Covering the kinase RsbW with a small helical binder

The surface to be covered is a mixed one: helices carrying acidic, basic and greasy side chains, bordered by loops rich in proline, glycine and acidic residues. It belongs to RsbW from Candidatus Kryptonia, a serine/threonine-protein kinase, and the binder is a 66-residue minibinder built from three helices. Both the structures and the binding outcomes described here are computed; nothing has been measured.

Target, RsbW: MTLEIKERLDIGKISDLRAKVKDFLLSNEIDDETAGDVELVVSEILTNIYKHSYKGNDGDVVIRVWVNDEKIEISIRDFGEKFAPEKVKEPDPEVLADHGYGLYIASQIMDKIEYILSHESGMEVILTKYLKKNG
Starting binder: QSIEEKVDRLKKAYKKHQARELGIDEDDEDEEQREAYRDLADWNPESIRRFFRKILEKLEERERSQ

The predicted pose of the binder on its target:
């Protein structure tokens, strides 16, 4: 099953976009905990795109989701300025308010995170979570 | 001083951080800005609580091992 969302990302759209991804996962028999975890990751990635790729301005985003028995795969594509992904480091709660933990959160929830910087403009992140089989 | 009280504080700091990243002003007279802030404030995923609880437990374990 696949979902494709093409939207203009603005301040009020992040909530709607992450909810659409969660609802799609729930509709495809993904459990509530897993769908909620992925929703949190999508929220973090969209926040990073809004702030870093579009510098707090509106910009287009394409979200694609693939779900099968083996995995969830999500692509989030922007057309803004490329930015260097931060190194994934374990956060220090004492400084949480000064630094976002978005990539760390994503790394704890997803099994694989890939950045594609080779597009002519913008960036793409591919997120993979493998599903446990019965057993 | 309980783990859950610390988790609650980290959640509040997280939401303030997200508001700053998105440029959402809780005191703005613009209803769209206030609505965006309310949507952020009302969003309370259990996943973020589990995440902060996990981090706090790791830190307490390290302190006992030092």
């Amino acid at each position: 099953m696949t979902l494709e969302i093409k939207e203009r990302l603005d301040i009020g759209k992040i909530s709607d976009l992450r909810a659409k991804v969660k609802d799609f996962l729930l509709s495809n028999e993904i459990d509530d905990e897993t769908a909620g975890d992925v929703e949190l990751v999508v929220s973090e990635i969209l926040t990073n795109i809004y702030k870093h790729s579009y510098k707090g301005n509106d910009g287009d985003v394409v979200i694609r989701v693939w779900v099968n028995d083996e995995k969830i795969e999500i692509s989030i594509r922007d057309f803004g300025e490329k930015f260097a992904p931060e190194k994934v480091k374990e956060p220090d709660p004492e400084v949480l308010a000064d630094h976002g933990y978005g990539l760390y959160i994503a790394s704890q929830i997803m099994d694989k995170i890939e950045y594609i910087l080779s597009h002519e403009s913008g960036m793409e992140v591919i997120l993979t979570k493998y599903l446990k089989k019965n057993g | 001083q309980s783990i859950e009280e610390k988790v609650d504080r980290l959640k509040k700091a997280y939401k303030k951080h997200q508001a700053r990243e998105l440029g959402i002003d809780e005191d703005d007279e613009d209803e769209e800005q206030r609505e965006a802030y309310r949507d952020l404030a009302d969003w309370n995923p259990e996943s973020i609580r589990r995440f902060f609880r996990k981090i706090l437990e790791k830190l307490e374990e390290r302190e006992r091992s030092q």

In the starting model, binder helix 1 runs past target residues E44, T47, Y50 and K51 and reaches the loop at H99 and G100. Binder W43, in the loop before helix 3, covers target R18, E39, L40 and S43. Helix 3 brings F51 and I55 to target Y104, while its R50 pairs with target E33 and D37. This design is the first incumbent.

1. The first mutant combines Q18R and W43G. Binder Q18 hydrogen-bonds to target E44, and W43 packs against R18, E39, L40 and S43. Logged Q18R with W43G: predicted affinity for the target much worsened. The model no longer places the binder reliably, so no new contacts can be read. Glycine has no side chain to cover that patch, which may matter, but the pair can't be separated here. The incumbent stays.

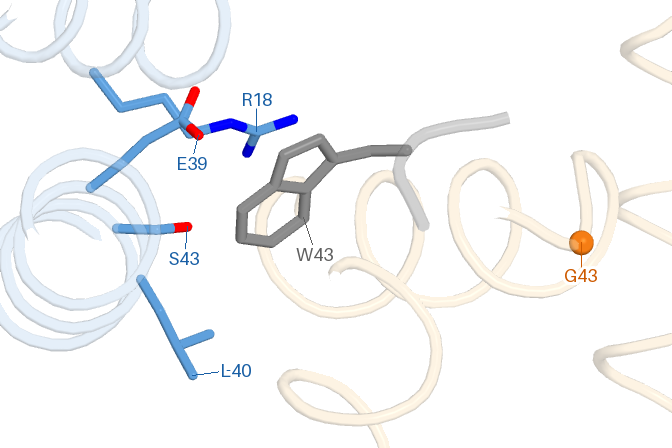
Close-up of W43G laid onto the earlier pose, with the old side chain gray, the new one orange and target residues R18, E39, L40 and S43 blue. Each close-up shows one of several predicted models, with close polar atoms joined by dashes; some don't hold up in repeat predictions, and the text doesn't count them.

2. The next mutant carries Y14A and F51Y. Binder Y14 packs on and hydrogen-bonds to target E44; F51 sits against Y104, I105 and Q108. Predicted affinity after the two replacements stands far below that of the incumbent. The pose is again unreliable. Alanine lacks the ring and hydroxyl of Y14, a probable cost, though F51Y may share the blame. Neither is kept.

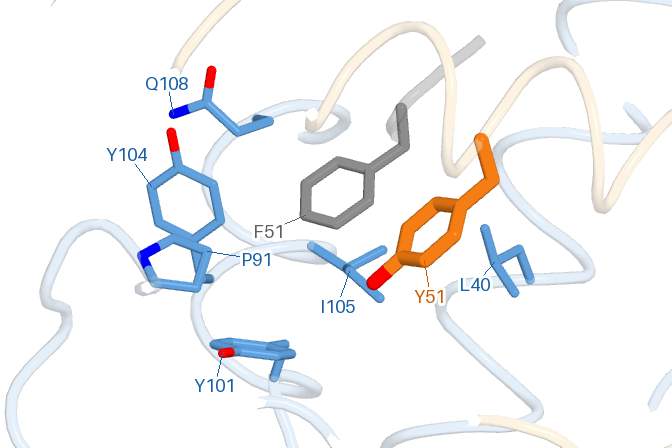
Close-up of F51Y laid onto the earlier pose, with target residues L40, P91, Y101, Y104, I105 and Q108.

3. K58Q is a single replacement on helix 3, where the lysine only brushes target Y104 and Q108. The model suggests that K58Q leaves affinity for the target lower than before. Q58 makes no lasting contact. Elsewhere binder K6 pairs with E94, Y14 reaches I105 and L56 meets P93, yet these gains don't rescue the mutant. Loss of a positive charge on this partly acidic surface is a plausible reason. The starting design remains the incumbent.

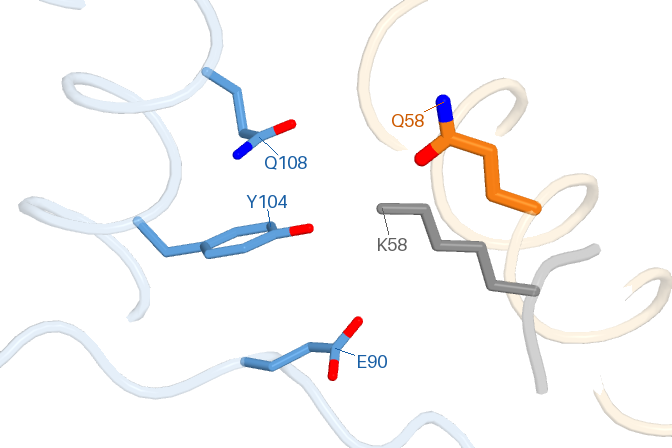
Close-up of K58Q, with target residues E90, Y104 and Q108.

4. Here Y14K is joined by F52V. Y14 has the E44 contacts already described, and F52 packs on target L96. In terms of binding the target, the pair presumably makes the binder far inferior to the incumbent. No trustworthy pose survives. Lysine's charge should suit E44, so the loss may instead reflect missing aromatic surface, at position 14, at 52 or at both. The incumbent is unchanged.

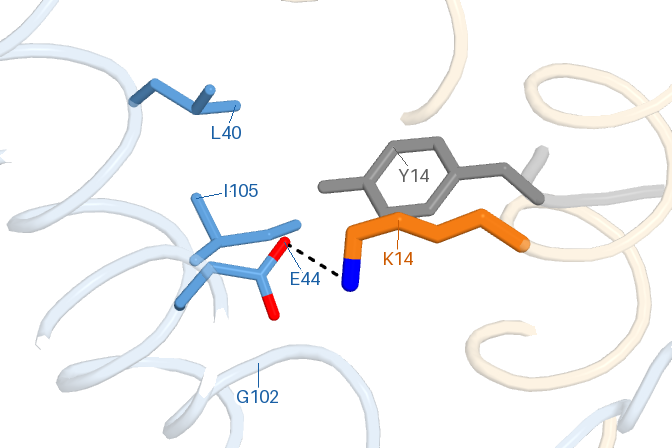
Close-up of Y14K, with target residues L40, E44, G102 and I105.

5. Three replacements arrive together: I24M, Q33W and I55D. Binder I24 packs on target I11, Q33 grazes the same residue, and I55 packs on P91, P93 and Y104. I24M, Q33W and I55D in the binder: likely a much poorer binder than the incumbent. The pose can't be relied on. Putting a charged aspartate where a greasy side chain sat is a likely contributor, but the trio hides each one's share. All three are dropped.

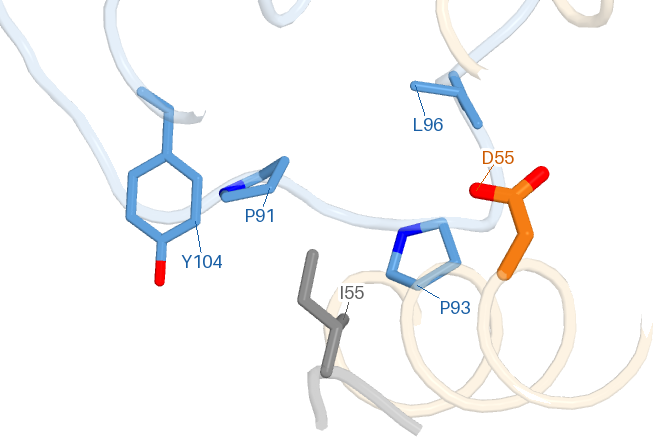
Close-up of I55D laid onto the earlier pose, with target residues P91, P93, L96 and Y104.

6. I55L changes the same helix 3 position alone, starting from the isoleucine that touches P91, P93 and Y104. It is predicted to be favorable for binding. L55 packs on E90 and Y104, neighboring L56 takes up P93, and K58 forms a salt bridge with E90. Leucine keeps the greasy character and size while changing the shape, which probably lets the neighbors settle differently. I55L is carried forward.

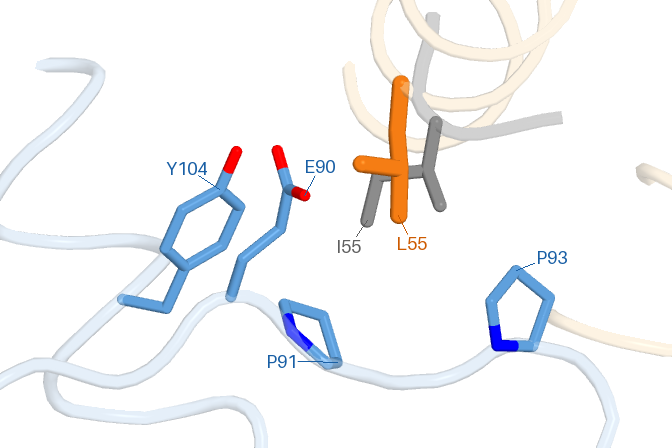
Close-up of I55L, with target residues E90, P91, P93 and Y104.

7. The new incumbent receives E21M, F51V and K58R. Binder E21 pairs with target K51, F51 packs on Y104, I105 and Q108, and K58 pairs with E90. Logged E21M, F51V and K58R: predicted affinity for the target improved. M21 packs on T47 and K51, V51 keeps its old partners and adds I109, and R58 hydrogen-bonds to Y104 and Q108. Y14 also gains I105. Greasy contact may make up for the lost charge pairs, but no single replacement can claim the gain. All three stay.

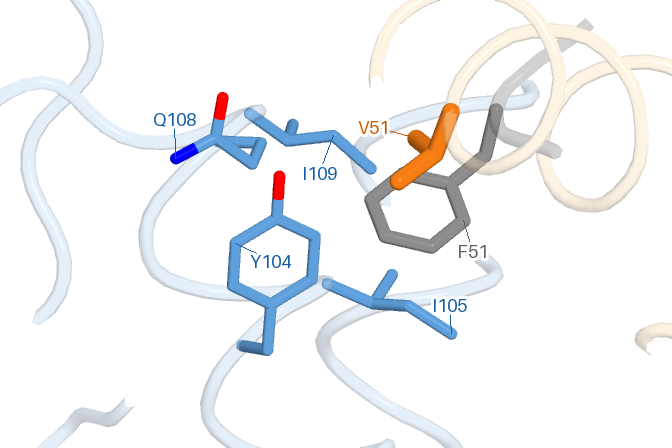
Close-up of F51V, with target residues Y104, I105, Q108 and I109.

8. H17E stands alone. In the incumbent, binder H17 packs on target D98 and H99. Predicted affinity after H17E stands above that of the incumbent. E17 packs on H99 and Y101 and hydrogen-bonds to the backbone of G100, Y101 and G102. A13 meets Y101, Y14 meets G102, and R20 bonds to the backbone of D98, while L10 leaves L96 and S47 leaves L40. A charged, polar side chain probably suits this exposed backbone. E17 is carried forward.

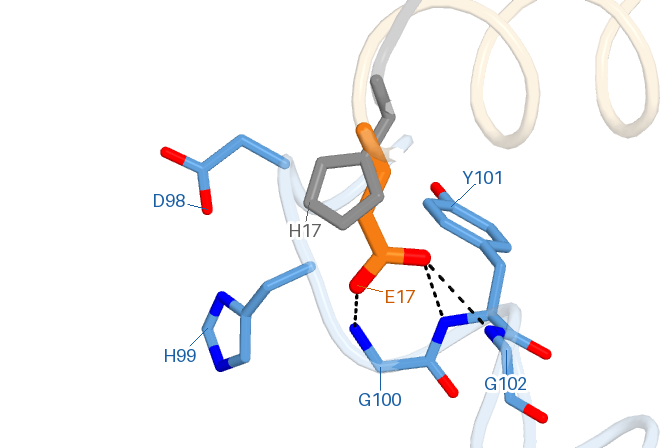
Close-up of H17E, with target residues D98, H99, G100, Y101 and G102.

9. V51Q and F52I sit side by side on helix 3. V51 packs on Y104, I105, Q108 and I109; F52 packs on Y101 and I105. The model suggests that the pair leaves affinity for the target far lower than before. Q51 retains only I105 and I109, and I52 holds nothing firmly. R58 pairs with E90, but A13 loses Y101 and Y14 loses G102 and I105. A polar side chain in a greasy patch and a smaller one beside it both look costly, in unknown proportion. The incumbent stays.

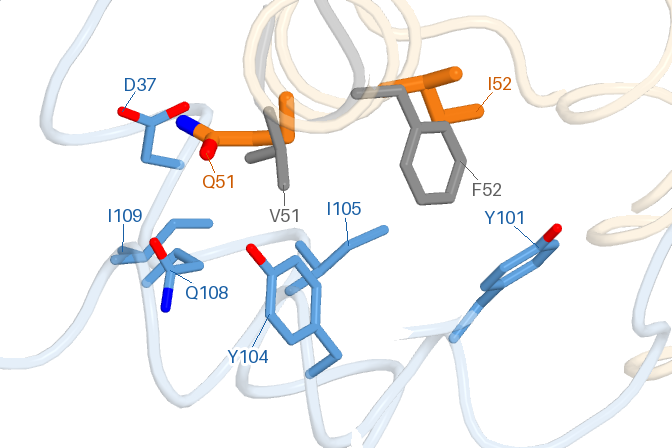
Close-up of V51Q and F52I, with target residues D37, Y101, Y104, I105, Q108 and I109.

10. N44I changes the loop before helix 3, where N44 hydrogen-bonds to the backbone of target G36. In terms of binding the target, N44I presumably makes the binder inferior to the incumbent. I44 makes no steady contact, though I48 picks up I105. Isoleucine's side chain can't form a hydrogen bond, which probably explains the loss. N44 is retained.

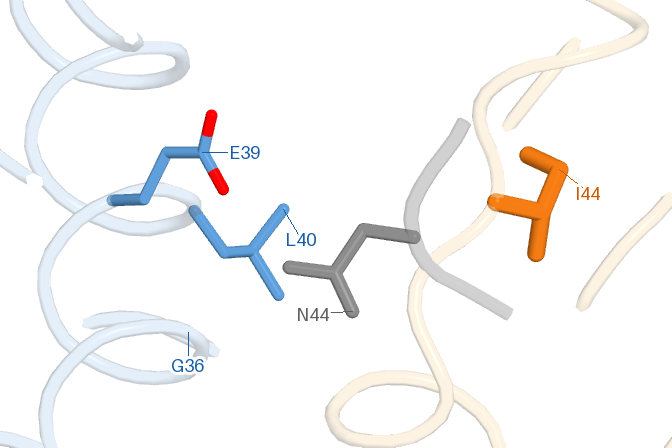
Close-up of N44I, with target residues G36, E39 and L40.

11. This mutant combines E17D, M21Q and L55E. E17 holds the H99 to G102 stretch, M21 packs on T47, N48, K51 and H52, and L55 packs on E90, P91 and Y104. E17D, M21Q and L55E in the binder: likely a much poorer binder than the incumbent. D17 only grazes D98, H99 and G100; Q21 keeps just T47 and K51; E55 bonds to Y104 but lies near the like charge of E90. The shorter acid and that repulsion are both plausible costs, and the three can't be disentangled. None is kept.

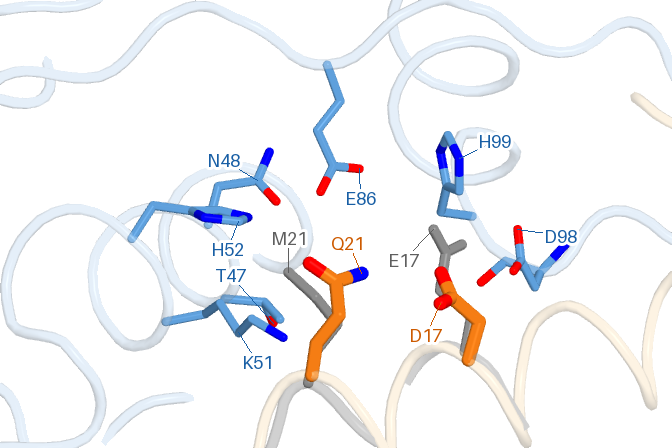
Close-up of E17D and M21Q, with target residues T47, N48, K51, H52, E86, D98 and H99.

12. Q1M and A41K lie at the start of the chain and on helix 2, and neither original residue touches the target. The pair is predicted to be favorable for binding. M1 and K41 make no contact either, and L59 even loses P93. The contacts don't explain the gain, nor show which replacement matters. Both are carried forward.

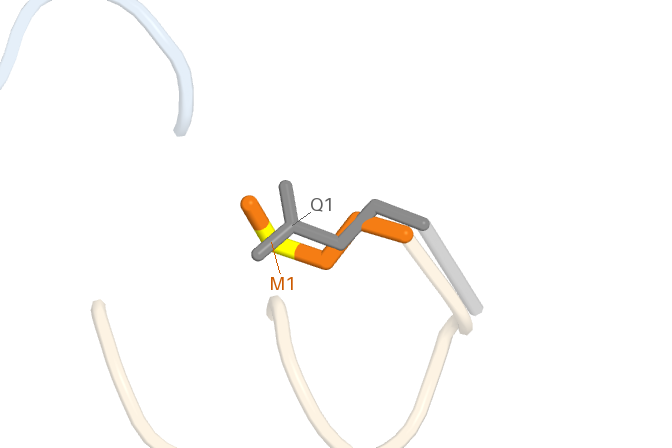
Close-up of Q1M, where no target residue lies close enough to be drawn.

13. Y14R comes with L55N. Y14 now touches E44, Y101, G102 and I105, with its hydrogen bond to E44; L55 packs on E90, P91 and Y104. Logged Y14R with L55N: predicted affinity for the target much worsened. The pose is lost. Arginine offers E44 an opposite charge but no aromatic ring, and asparagine is polar where leucine was greasy; either could be responsible. The incumbent holds.

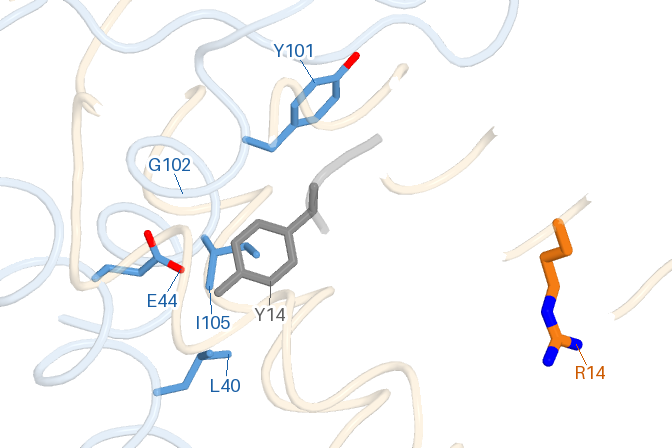
Close-up of Y14R laid onto the earlier pose, with target residues L40, E44, Y101, G102 and I105.

14. Y14D, E17S and W43N alter three contact residues at once: Y14 on E44, Y101, G102 and I105; E17 on H99 through G102; and W43 on R18, E39, L40 and S43. Predicted affinity after these replacements stands far below that of the incumbent. No dependable pose remains. Aspartate near E44 invites repulsion, but every replacement here also sheds bulk, so blame can't be assigned. All are discarded.

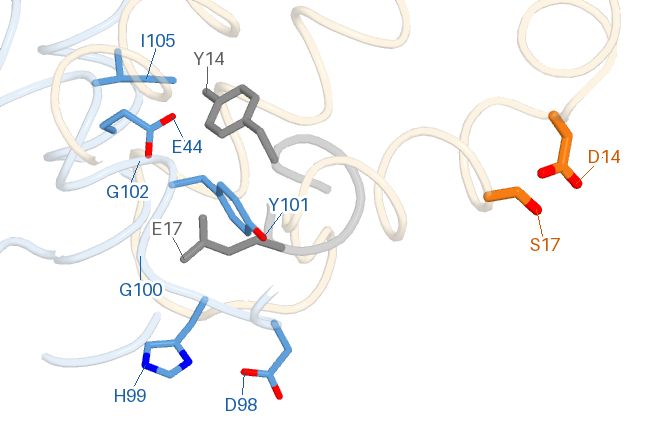
Close-up of Y14D and E17S laid onto the earlier pose, with target residues E44, D98, H99, G100, Y101, G102 and I105.

15. R62Y removes the arginine near the end of helix 3 that pairs with target E90. The model suggests that R62Y leaves affinity for the target about where it was. Y62 finds no steady contact, so this salt bridge probably contributes little. With no clear gain, R62 stays in the incumbent.

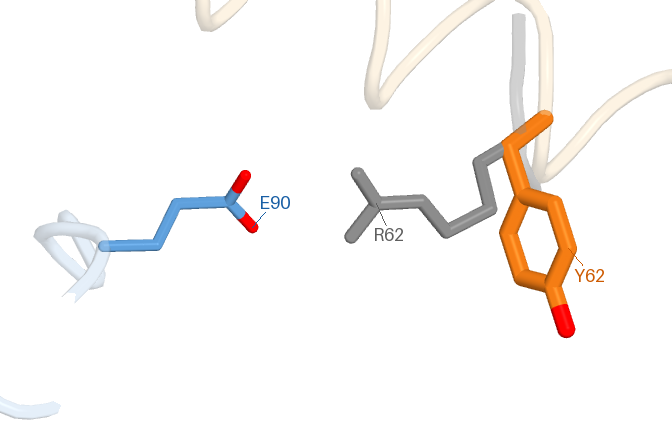
Close-up of R62Y, with target residue E90.

16. W43G is now tried alone, against the same R18, E39, L40 and S43 patch. In terms of binding the target, W43G presumably makes the binder far inferior to the incumbent. The pose becomes unreliable. With nothing else changed, losing the large aromatic side chain is the likely cause. W43 is kept.

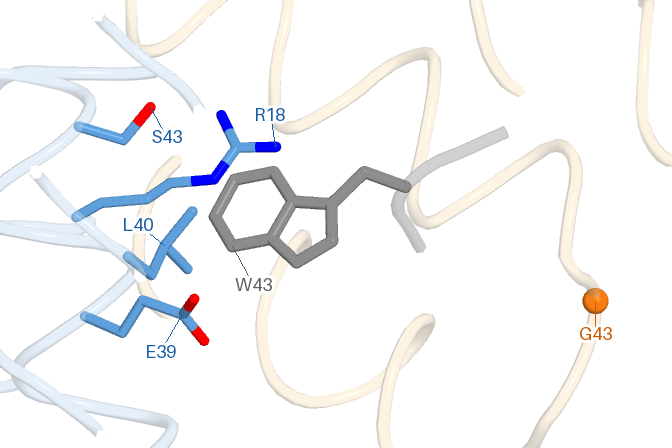
Close-up of W43G laid onto the earlier pose, with target residues R18, E39, L40 and S43.

17. I48Y enlarges a helix 3 residue that packs on target L40. I48Y in the binder: likely a much poorer binder than the incumbent. Y48 keeps L40 and adds I105 and a hydrogen bond to E44. Meanwhile, K6 loses P93, R9 loses L96 and A13 loses Y101, while E17 shifts onto L96, M21 onto D98 and L59 onto P93. The added bulk probably disturbs the packing around it. I48 remains.

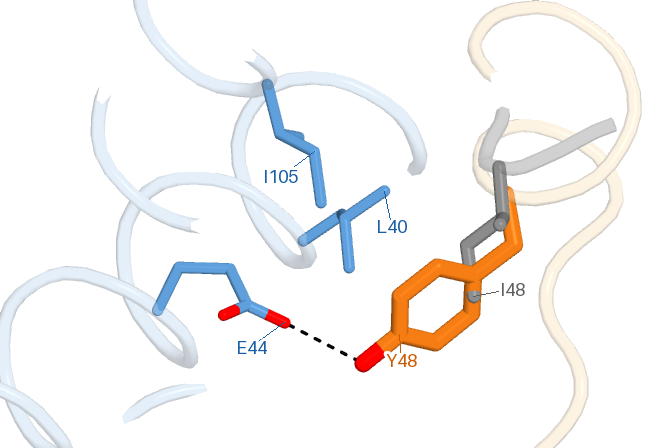
Close-up of I48Y, with target residues L40, E44 and I105.

18. L10I and Y14P both fall on helix 1. L10 packs on target P93, and Y14 keeps its contacts with E44, Y101, G102 and I105. The pair is predicted to be strongly unfavorable for binding. No usable pose is found. Proline commonly disrupts a helix and also lacks the tyrosine ring, so it is the likelier culprit, though L10I isn't cleared. The incumbent is unchanged.

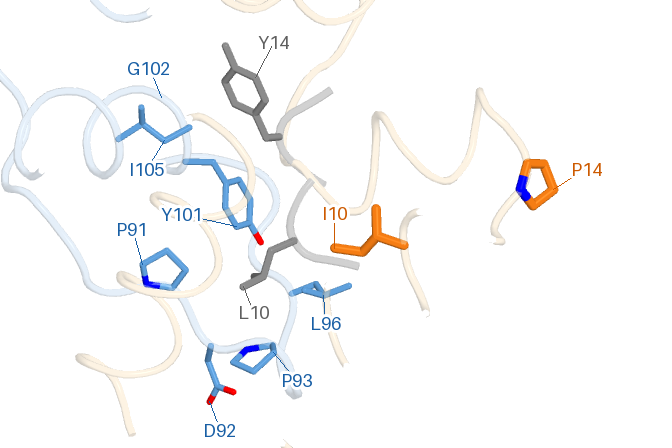
Close-up of L10I and Y14P laid onto the earlier pose, with target residues P91, D92, P93, L96, Y101, G102 and I105.

19. W43I is paired with L59R. W43 covers R18, E39, L40 and S43, while L59 only skims E90, P91 and P93. Logged W43I with L59R: predicted affinity for the target worsened. I43 keeps R18 and L40 only, whereas R59 forms salt bridges with E90 and D92. N44 contacts G36 and I48 gains I105, but R9 loses L96 and S47 its bond to the backbone of D37. The smaller, non-aromatic side chain may outweigh the new charge pairs, though the two changes aren't separated. Neither is adopted.

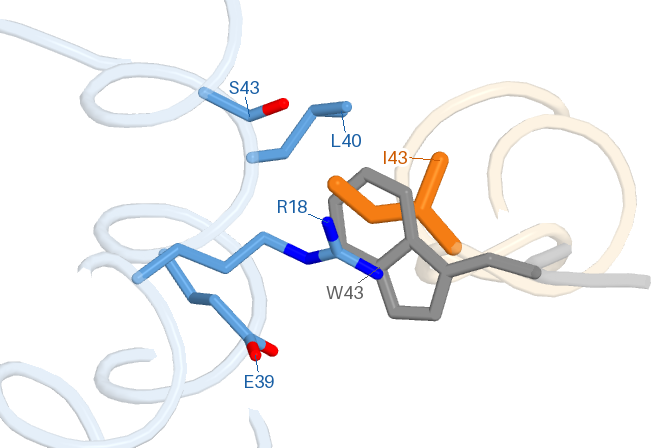
Close-up of W43I, with target residues R18, E39, L40 and S43.

The best design overall is therefore the mutant from paragraph 12. It carries Q1M, H17E, E21M, A41K, F51V, I55L and K58R, and its predicted affinity is far above that of the starting binder.

Final binder: MSIEEKVDRLKKAYKKEQARMLGIDEDDEDEEQREAYRDLKDWNPESIRRVFRKLLERLEERERSQ

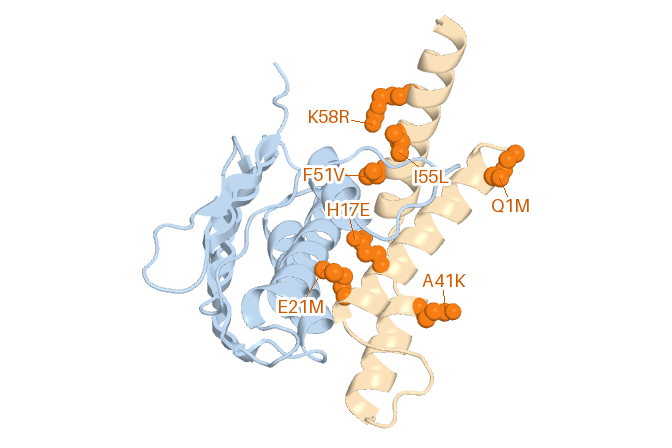
The whole final complex, with the target pale blue, the binder pale orange and the side chains that differ from the start shown as orange spheres.

What does this target want from a binder? The predictions favor a large aromatic at position 43 over R18, E39, L40 and S43; glycine alone is very costly there, and the asparagine and isoleucine mutants, though mixed with other changes, also lose. They favor tyrosine at 14, beside E44, Y101, G102 and I105. Alanine, lysine, arginine, aspartate and proline all fail there, but always in company, so that lesson is strong without being isolated.

Along helix 3, the surface around Y104, I105 and I109 favors greasy side chains of fitting size. Leucine at 55 is supported by a single replacement, while valine at 51 and phenylalanine at 52 rest on combined ones. Isoleucine at 48 is better left alone, since tyrosine there costs much despite its extra contacts. At 58 a positive charge looks useful: glutamine alone loses, and arginine belongs to a winning trio.

Polar groups pay where the target offers polar partners. Glutamate at 17 suits the backbone from G100 to G102, and asparagine at 44 suits that of G36. Salt bridges are a less reliable guide: the one from R62 to E90 seems dispensable, and new ones from R59 don't rescue their mutant. The predictions advise against trimming the aromatics, placing acids near E44 or E90, and judging a replacement by its contact list alone.